Researcher: The target is a bacterial DUF4258 domain-containing protein, and the binder is a 71-residue minibinder. How does the starting design sit?

Target sequence: MSNAAKKLSKQVLRSSGRTAANNLAEQLFMKQVKSNPLSGAKHLKNIIMNDSRWLASKGWIKMEQTKILKNGSKVVIHFVYNTITRKTADFKFK

Starting binder sequence: MSIFFLYELGNLLRYFKYRYGASTRELASMLYQIPDVYEDQNLERKSPEEIRRIIRDIKEVMEEEVRRLRA

Backbone model:
């Protein structure tokens, strides 16, 4: 396994949660979140940031957006936000 | 709900019927989910350009969903 493949495998293993949407509502909500990530987002302060890509020492925090559909189901999206660079990454369903 | 959004959404649905031969059942299934996602977006206050961007996003997602349903 090449060094690049090892690095990619490590990154995949550290990224928990589902990246693929299961239905149209999830797909649309992910697009909304990616287009305006901080609008109504909640900072998850009790999360330990131990992924080497998203260390708290480098300014990364875990964020959450939630949407409750009329049928009562809940779609939760987590992502990481860098308070220094203002970048977002690692969007996934929980 | 914005009248302009509903008009543009209606045009999009006719496009799917024409372009993909989408059935009434397929369109209803997709439509059932869309209003919930946008209920809190205050569409009545958005500019026509913002609405068109939203419709473009919906179109992209619906094209992916039609392909998945028919795969």
């Amino acid at each position: 396994m090449s060094n690049a493949a090892k690095k990619l495998s490590k990154q995949v293993l550290r990224s928990s949660g589902r990246t693929a949407a299961n239905n149209l509502a999830e797909q649309l909500f992910m697009k909304q979140v990616k287009s305006n990530p901080l609008s109504g987002a909640k900072h998850l302060k009790n999360i330990i940031m131990n992924d080497s890509r998203w260390l708290a020492s480098k300014g990364w925090i875990k964020m959450e957006q939630t949407k409750i559909l009329k049928n009562g189901s809940k779609v939760v999206i987590h992502f990481v936000y860098n308070t220094i660079t203002r970048k977002t990454a690692d969007f996934k369903f929980k | 709900m914005s009248i302009f959004f509903l008009y543009e959404l209606g045009n999009l649905l006719r496009y799917f019927k024409y372009r993909y031969g989408a059935s009434t059942r397929e369109l209803a299934s997709m439509l059932y989910q869309i209003p919930d996602v946008y209920e809190d977006q205050n569409l009545e206050r958005k500019s026509p350009e913002e609405i068109r961007r939203i419709i473009r996003d919906i179109k992209e997602v619906m094209e992916e969903e039609v392909r998945r349903l028919r795969a």

Modeller: The binder lays its helices 2 and 3 against a target helix running from Leu24 to Ser35 and a nearby strand-and-loop edge around Lys67 to Asn71. From binder helix 2, Met30, Gln33 and Ile34 meet target Leu24, while Val37 and Tyr38 reach target Leu28. From helix 3, Ile58 and Val61 cover target Leu28, and Glu60 pairs with target Lys31. In the loop after helix 2, binder Asp40 pairs with target Lys67. Both these structures and the verdicts on binding are computed, and no experiment has tested them.

Researcher: The first design carries p.Ala28Glu + p.Gln33Glu + p.Glu39Pro, all in binder helix 2. How does it compare?

Modeller: It comes out behind the starting design in the prediction, so the start remains the parent sequence. In the parent, the Gln33 side chain hydrogen-bonds to the backbone of target Ala25 and packs against target Leu24. Ala28 touches nothing on the target, and Glu39 only grazes target Lys70. With the edits, the model no longer settles on a trustworthy placement. One possible reason is that Glu33 brings a charge where a neutral side chain had been bonding, but the three edits can't be separated.

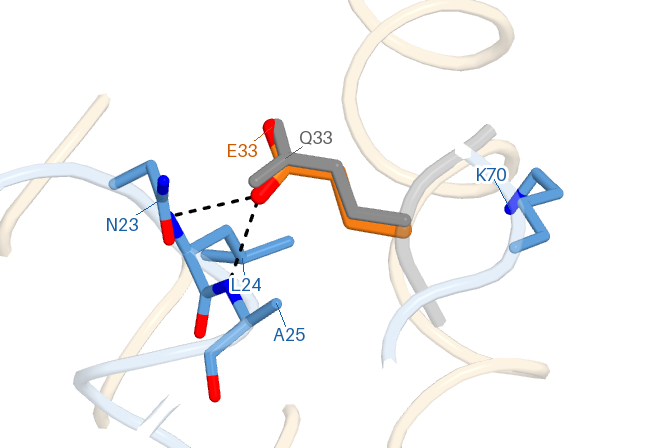
Binder edit p.Gln33Glu, with the old side chain in gray, the new one in orange and target residues Asn23, Leu24, Ala25 and Lys70 in blue. In every panel, a dashed line is a polar contact in that particular model; only those that persist from model to model count as bonds in the text.

Researcher: What about p.Tyr38His + p.Ile58Leu + p.Met62Trp, the first in helix 2 and the others in helix 3?

Modeller: Predicted binding is about level with the parent sequence, which stays in place. His38 loses Tyr38's contacts with target Leu28 and Gln32. Leu58 keeps target Leu28 and adds target Leu24, while Trp62 grazes Leu24 much as Met62 did. The whole pose shifts: binder Val37 and Asp40 gain contacts, but Met30, Gln33 and Ile34 lose theirs with target Leu24 or Ala25. Gains and losses may roughly cancel.

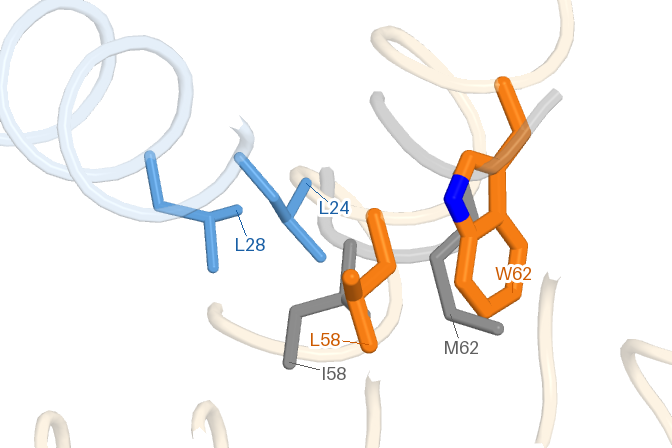
Binder edits p.Ile58Leu and p.Met62Trp beside target residues Leu24 and Leu28.

Researcher: Next is p.Ala22Leu + p.Gln41Ala in loops, with p.Val61Ala in helix 3.

Modeller: This design comes out ahead in the prediction and becomes the parent sequence. Position 22 has no target contact before or after, and Ala41 keeps only a trace of Gln41's packing on target Gln32. Ala61 gives up target Leu24 and Lys31 but holds Gln27 and Leu28. Meanwhile binder Met62 now packs on target Leu24, and Glu64 on target Gln27. The smaller alanine may leave room for these neighbors, though no single edit can be credited.

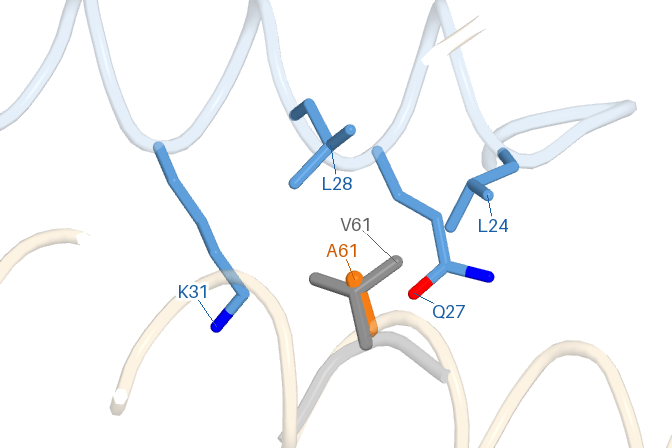
Binder edit p.Val61Ala beside target residues Leu24, Gln27, Leu28 and Lys31.

Researcher: And p.Met30Phe + p.Ile34Thr, both in helix 2?

Modeller: By the score it is inferior, and the parent sequence stands. Phe30 still packs on target Leu24, as Met30 did. Thr34 keeps target Leu28 but loses Leu24, which Ile34 also covered. Around target Lys31, binder Glu60 and Glu64 gain contacts while Asp57 loses its own. Threonine is smaller and more polar than isoleucine, so it probably suits the leucines less well, but the pair leaves the blame unsettled.

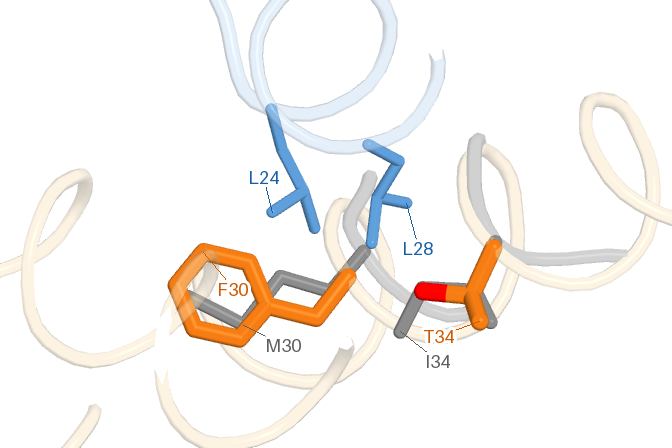
Binder edits p.Met30Phe and p.Ile34Thr beside target residues Leu24 and Leu28.

Researcher: Now a single edit in helix 3, p.Glu65Arg.

Modeller: Predicted binding is much weaker, and the parent sequence is kept. Glu65 packs on target Leu24; with Arg65 the model finds no placement it can trust. Reversing the charge is a likely factor, although that one packing contact doesn't fully account for so large a drop.

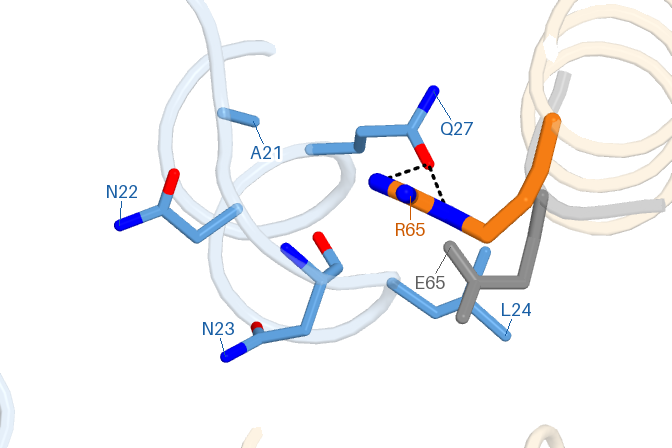
Binder edit p.Glu65Arg beside target residues Ala21, Asn22, Asn23, Leu24 and Gln27.

Researcher: Then p.Glu64Leu + p.Arg68Leu, also in helix 3?

Modeller: This one falls far behind in the prediction, so the parent sequence is unchanged. In the parent, Glu64 packs on target Gln27, and the Arg68 side chain hydrogen-bonds to the backbone of target Asn22. The edited design has no dependable pose. Leucine's side chain cannot hydrogen-bond, which may matter at position 68, but both edits are present.

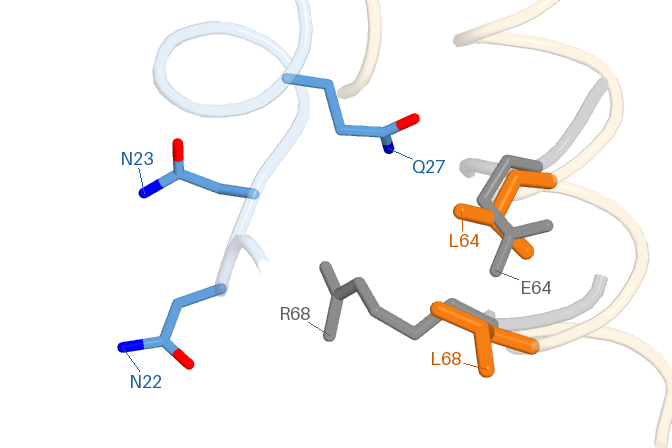
Binder edits p.Glu64Leu and p.Arg68Leu beside target residues Asn22, Asn23 and Gln27.

Researcher: What does p.Glu64Leu do alone?

Modeller: Alone, it is still inferior by the score, though by less than the pair, and the parent sequence holds. Leu64 packs on target Gln27 just as Glu64 did, and the backbone of binder Ala61 even gains a hydrogen bond to Gln27. The contacts don't explain the decline. The smaller drop does suggest that losing Arg68 added to the pair's trouble.

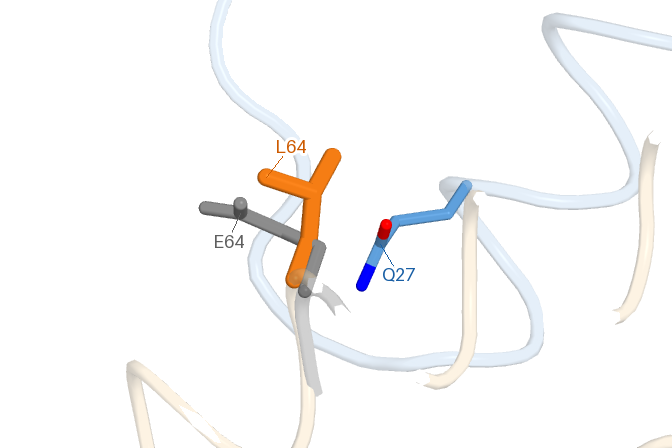
Binder edit p.Glu64Leu beside target residue Gln27.

Researcher: Another design joins p.Met30Phe in helix 2 to p.Glu64Val in helix 3.

Modeller: Predicted binding is stronger, and this becomes the parent sequence. Phe30 stays on target Leu24 and Val64 on target Gln27, while the Ala61 backbone again bonds to Gln27. Phenylalanine's broad aromatic face may suit Leu24, but credit can't be divided between the edits. Since Phe30 is now in a favored design, Thr34 looks the likelier culprit in the earlier pairing.

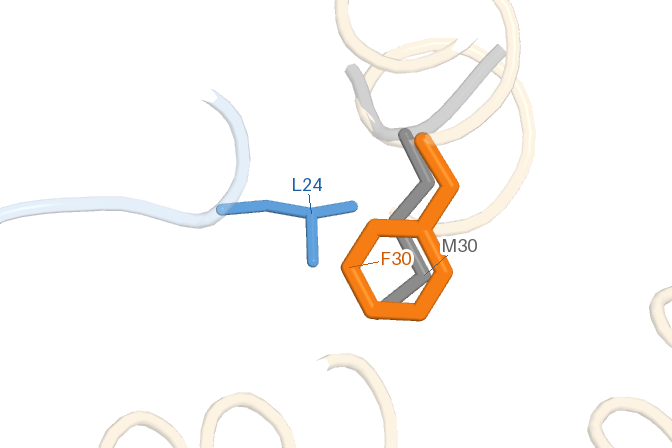
Binder edit p.Met30Phe beside target residue Leu24.

Researcher: How does p.Asp40Val in the loop fare with p.Glu65Asp in helix 3?

Modeller: It is far inferior by the score, and the parent sequence remains. Asp40 only grazes target Lys67 in this parent, and Val40 touches nothing. Asp65 keeps its contacts with target Leu24 and Gln27, even adding a side-chain hydrogen bond to the Leu24 backbone, but loses its packing on target Asn23. Removing a negative charge near Lys67 may hurt, yet the contact changes look too modest to explain the size of the drop.

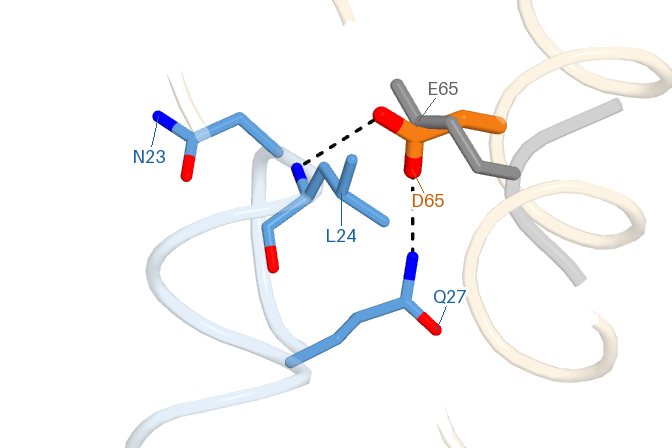
Binder edit p.Glu65Asp beside target residues Asn23, Leu24 and Gln27.

Researcher: And p.Tyr32Phe + p.Gln33His in helix 2, together with p.Glu65Asp?

Modeller: The design lands far behind in the prediction, leaving the parent sequence as it was. Before the edits, Gln33's side chain bonds to the backbone of target Leu24 and Ala25, Tyr32 skims target Lys70 and Asn71, and Glu65 contacts target Asn23, Leu24 and Gln27. Afterward no pose is reliable. Histidine's ring is a different size and shape from glutamine's side chain and may not replace its bonds, but the three edits are entangled.

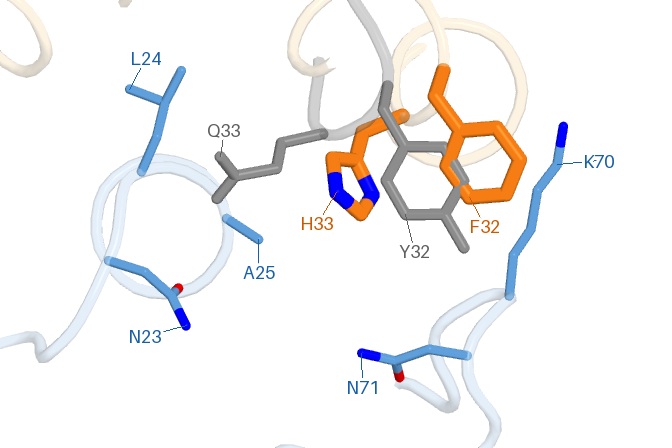
Binder edits p.Tyr32Phe and p.Gln33His, laid onto the earlier design's pose, beside target residues Asn23, Leu24, Ala25, Lys70 and Asn71.

Researcher: Next, p.Tyr18Glu in helix 1 with p.Gln33Arg in helix 2.

Modeller: Predicted binding is far weaker, and the parent sequence carries on. Tyr18 has no target contact, whereas Gln33 has its bonds to the Leu24 and Ala25 backbone and its packing on Leu24. The model again loses a credible placement. Arginine is larger and charged, so it may fit poorly at position 33, though Glu18 is also present.

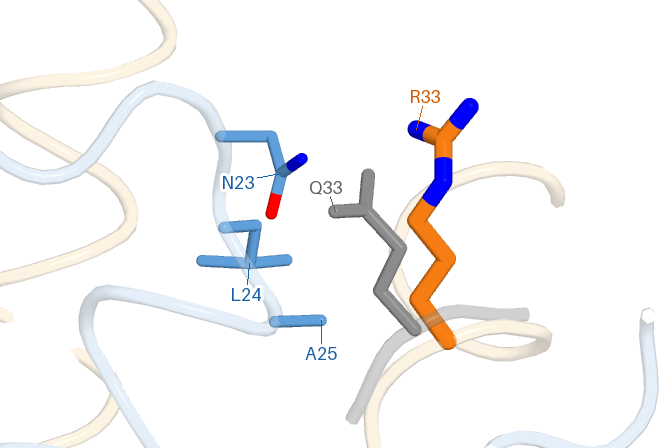
Binder edit p.Gln33Arg beside target residues Asn23, Leu24 and Ala25.

Researcher: What of p.Tyr32Gln in helix 2 with p.Met62Ile + p.Arg68Thr in helix 3?

Modeller: It comes out behind, so the parent sequence stays. Ile62 keeps Met62's packing on target Leu24. Gln32 loses Tyr32's light touch on target Lys70 and Asn71, and Thr68 loses Arg68's bond to the Asn22 backbone. Threonine is much shorter than arginine and probably cannot reach, but the trio doesn't isolate that effect.

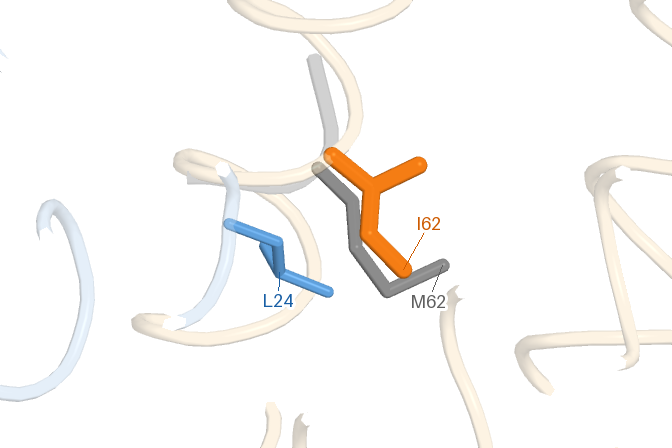
Binder edit p.Met62Ile beside target residue Leu24.

Researcher: Then p.Lys59Glu in helix 3, by itself?

Modeller: This edit is superior by the score and enters the parent sequence. Neither Lys59 nor Glu59 touches the target, so no contact explains the gain. A longer-range effect is possible: the target shows lysines 31, 67 and 70 around this site, and a negative charge should suit them better than a positive one.

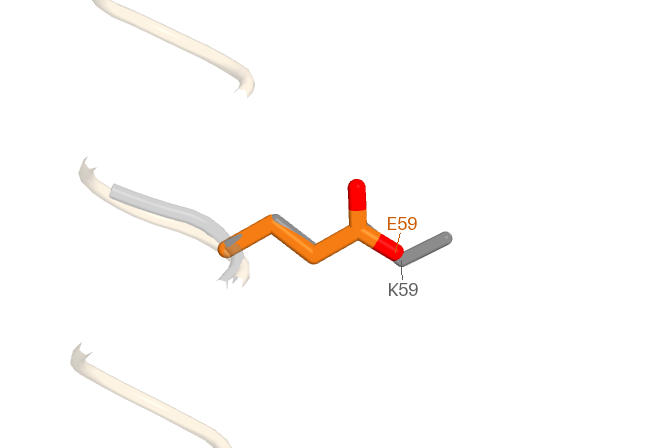
Binder edit p.Lys59Glu, with no target residue close enough to be drawn.

Researcher: Now p.Ile34Thr in helix 2 with p.Pro48Arg + p.Arg53Lys in helix 3.

Modeller: The prediction puts it far behind, and the parent sequence is retained. Positions 48 and 53 have no target contact either way. Thr34 again keeps target Leu28 and loses Leu24. That fits the idea that a small, polar side chain is a poor match here, though Ile34Thr has yet to be seen alone.

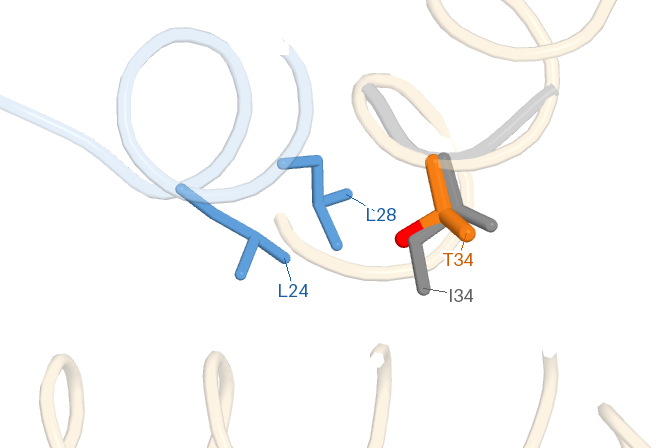
Binder edit p.Ile34Thr beside target residues Leu24 and Leu28.

Researcher: And p.Tyr18Glu in helix 1 + p.Pro35Ile in helix 2 + p.Met62Ile in helix 3?

Modeller: Predicted binding is stronger, and all three edits join the parent sequence. Positions 18 and 35 touch nothing on the target, and Ile62 holds target Leu24 as Met62 did. Elsewhere, binder Glu39 gains a salt bridge with target Lys70. That pairing of opposite charges may help, but it can't be traced to one edit.

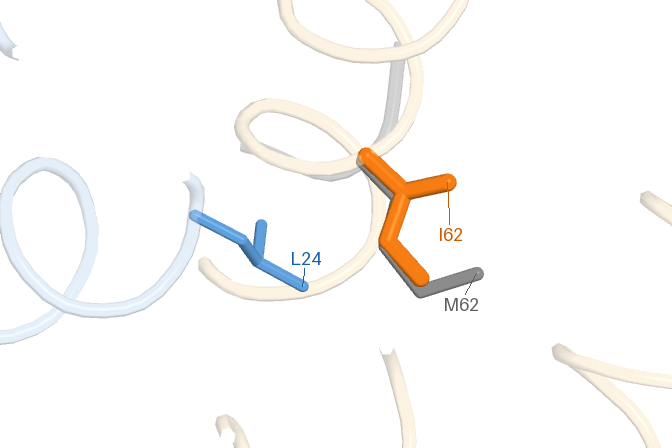
Binder edit p.Met62Ile beside target residue Leu24.

Researcher: What happens with p.Ala61Val in helix 3?

Modeller: It is far inferior by the score, so the parent sequence keeps Ala61. Val61 touches more of the target, adding Leu24 and Lys31 to Gln27 and Leu28. Yet the position's backbone bond to Gln27 disappears, Val64 leaves Gln27, and Glu65 leaves target Asn23. The bulkier valine probably disturbs its neighbors, so more contact at one position need not mean a better interface.

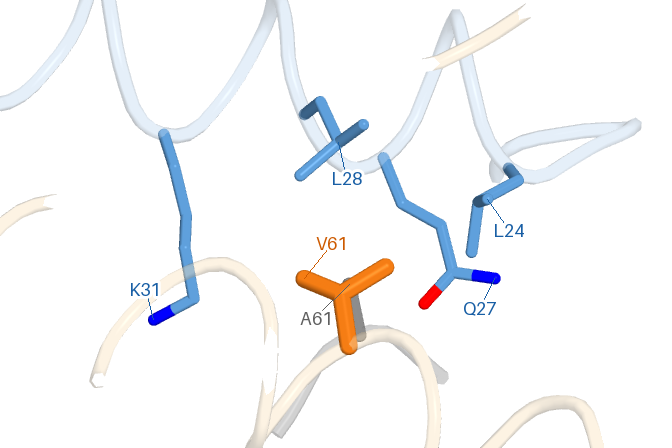
Binder edit p.Ala61Val beside target residues Leu24, Gln27, Leu28 and Lys31.

Researcher: Consider p.Gln33Met in helix 2 with p.Ile62Gln in helix 3.

Modeller: Predicted binding drops sharply, and the parent sequence is unchanged. Gln33 bonds to the Leu24 and Ala25 backbone and packs on both residues; Ile62 packs on Leu24. The edited design has no pose worth reading. Methionine lacks glutamine's polar amide, a plausible cause, but the Ile62 edit may contribute too.

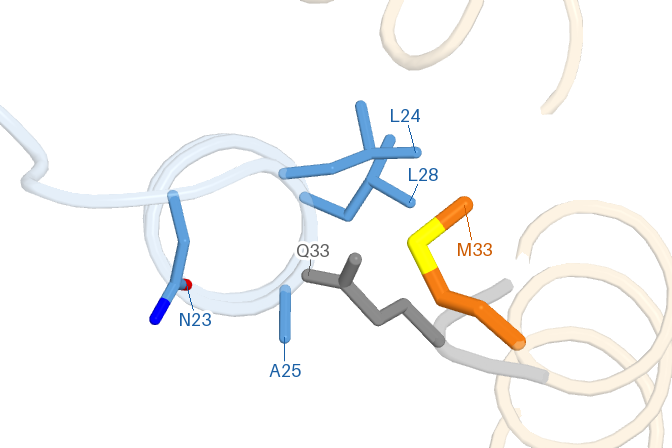
Binder edit p.Gln33Met, laid onto the earlier design's pose, beside target residues Asn23, Leu24, Ala25 and Leu28.

Researcher: And p.Phe30Tyr in helix 2 with p.Glu60Met + p.Arg68Asn in helix 3?

Modeller: That design comes out behind the parent sequence, which is kept. Tyr30 still packs on target Leu24. Met60 merely grazes target Lys31, where Glu60 had a salt bridge, and Asn68 loses Arg68's faint contacts with target Ala21, Asn22 and Asn23. Losing the charge opposite Lys31 is a reasonable suspect, though not an isolated one.

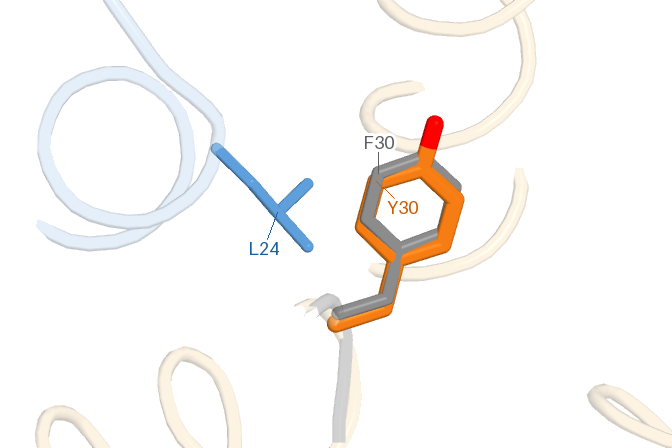
Binder edit p.Phe30Tyr beside target residue Leu24.

Researcher: Which sequence stands at the end?

Modeller: The best is the parent sequence that took in Tyr18Glu, Pro35Ile and Met62Ile, on top of Ala22Leu, Met30Phe, Gln41Ala, Lys59Glu, Val61Ala and Glu64Val. It is far ahead of the starting design in the prediction.

Final binder sequence: MSIFFLYELGNLLRYFKERYGLSTRELASFLYQIIDVYEDANLERKSPEEIRRIIRDIEEAIEVEVRRLRA

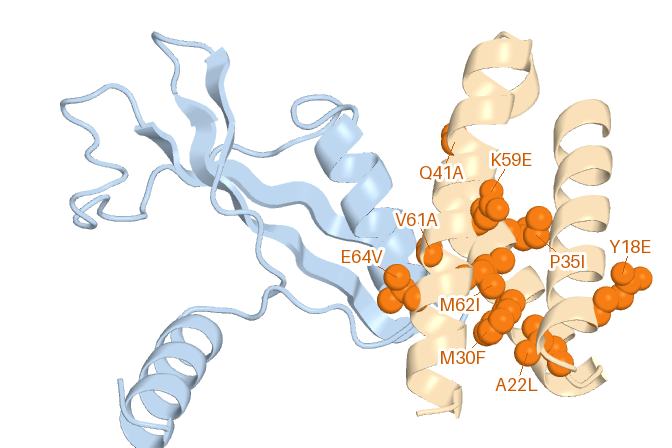
The whole final complex, with the target in pale blue, the binder in pale orange and the side chains that differ from the start as orange spheres.

Researcher: So what does this target want from a binder?

Modeller: The predictions favor a greasy patch over target Leu24 and Leu28, framed by polar and charged contacts. Binder Phe30, Ile34, Ile58 and Ile62 supply much of the patch. Threonine at 34 falls behind both times, always in company. Position 61 is best kept small: alanine is favored, and returning to valine alone costs a great deal.

Gln33 looks hard to replace. Glutamate, histidine, arginine and methionine all appear in designs that fall behind, though never alone. Glu65 also merits keeping: arginine alone is far worse, and aspartate fails in two combinations. At 64, leucine alone is worse than glutamate, while valine is favored alongside Phe30.

Around target Lys31, Lys67 and Lys70, the predictions favor acidic residues: binder Glu60, Asp40, Glu39 and Asp36, the last never edited. Glu59 helps without touching the target. Arg68 is worth retaining, with some doubt, since every design that replaces it falls behind but always carries other edits. What to avoid, then, is polar trimming at 34, bulk at 61, and casual changes at 33 or 65.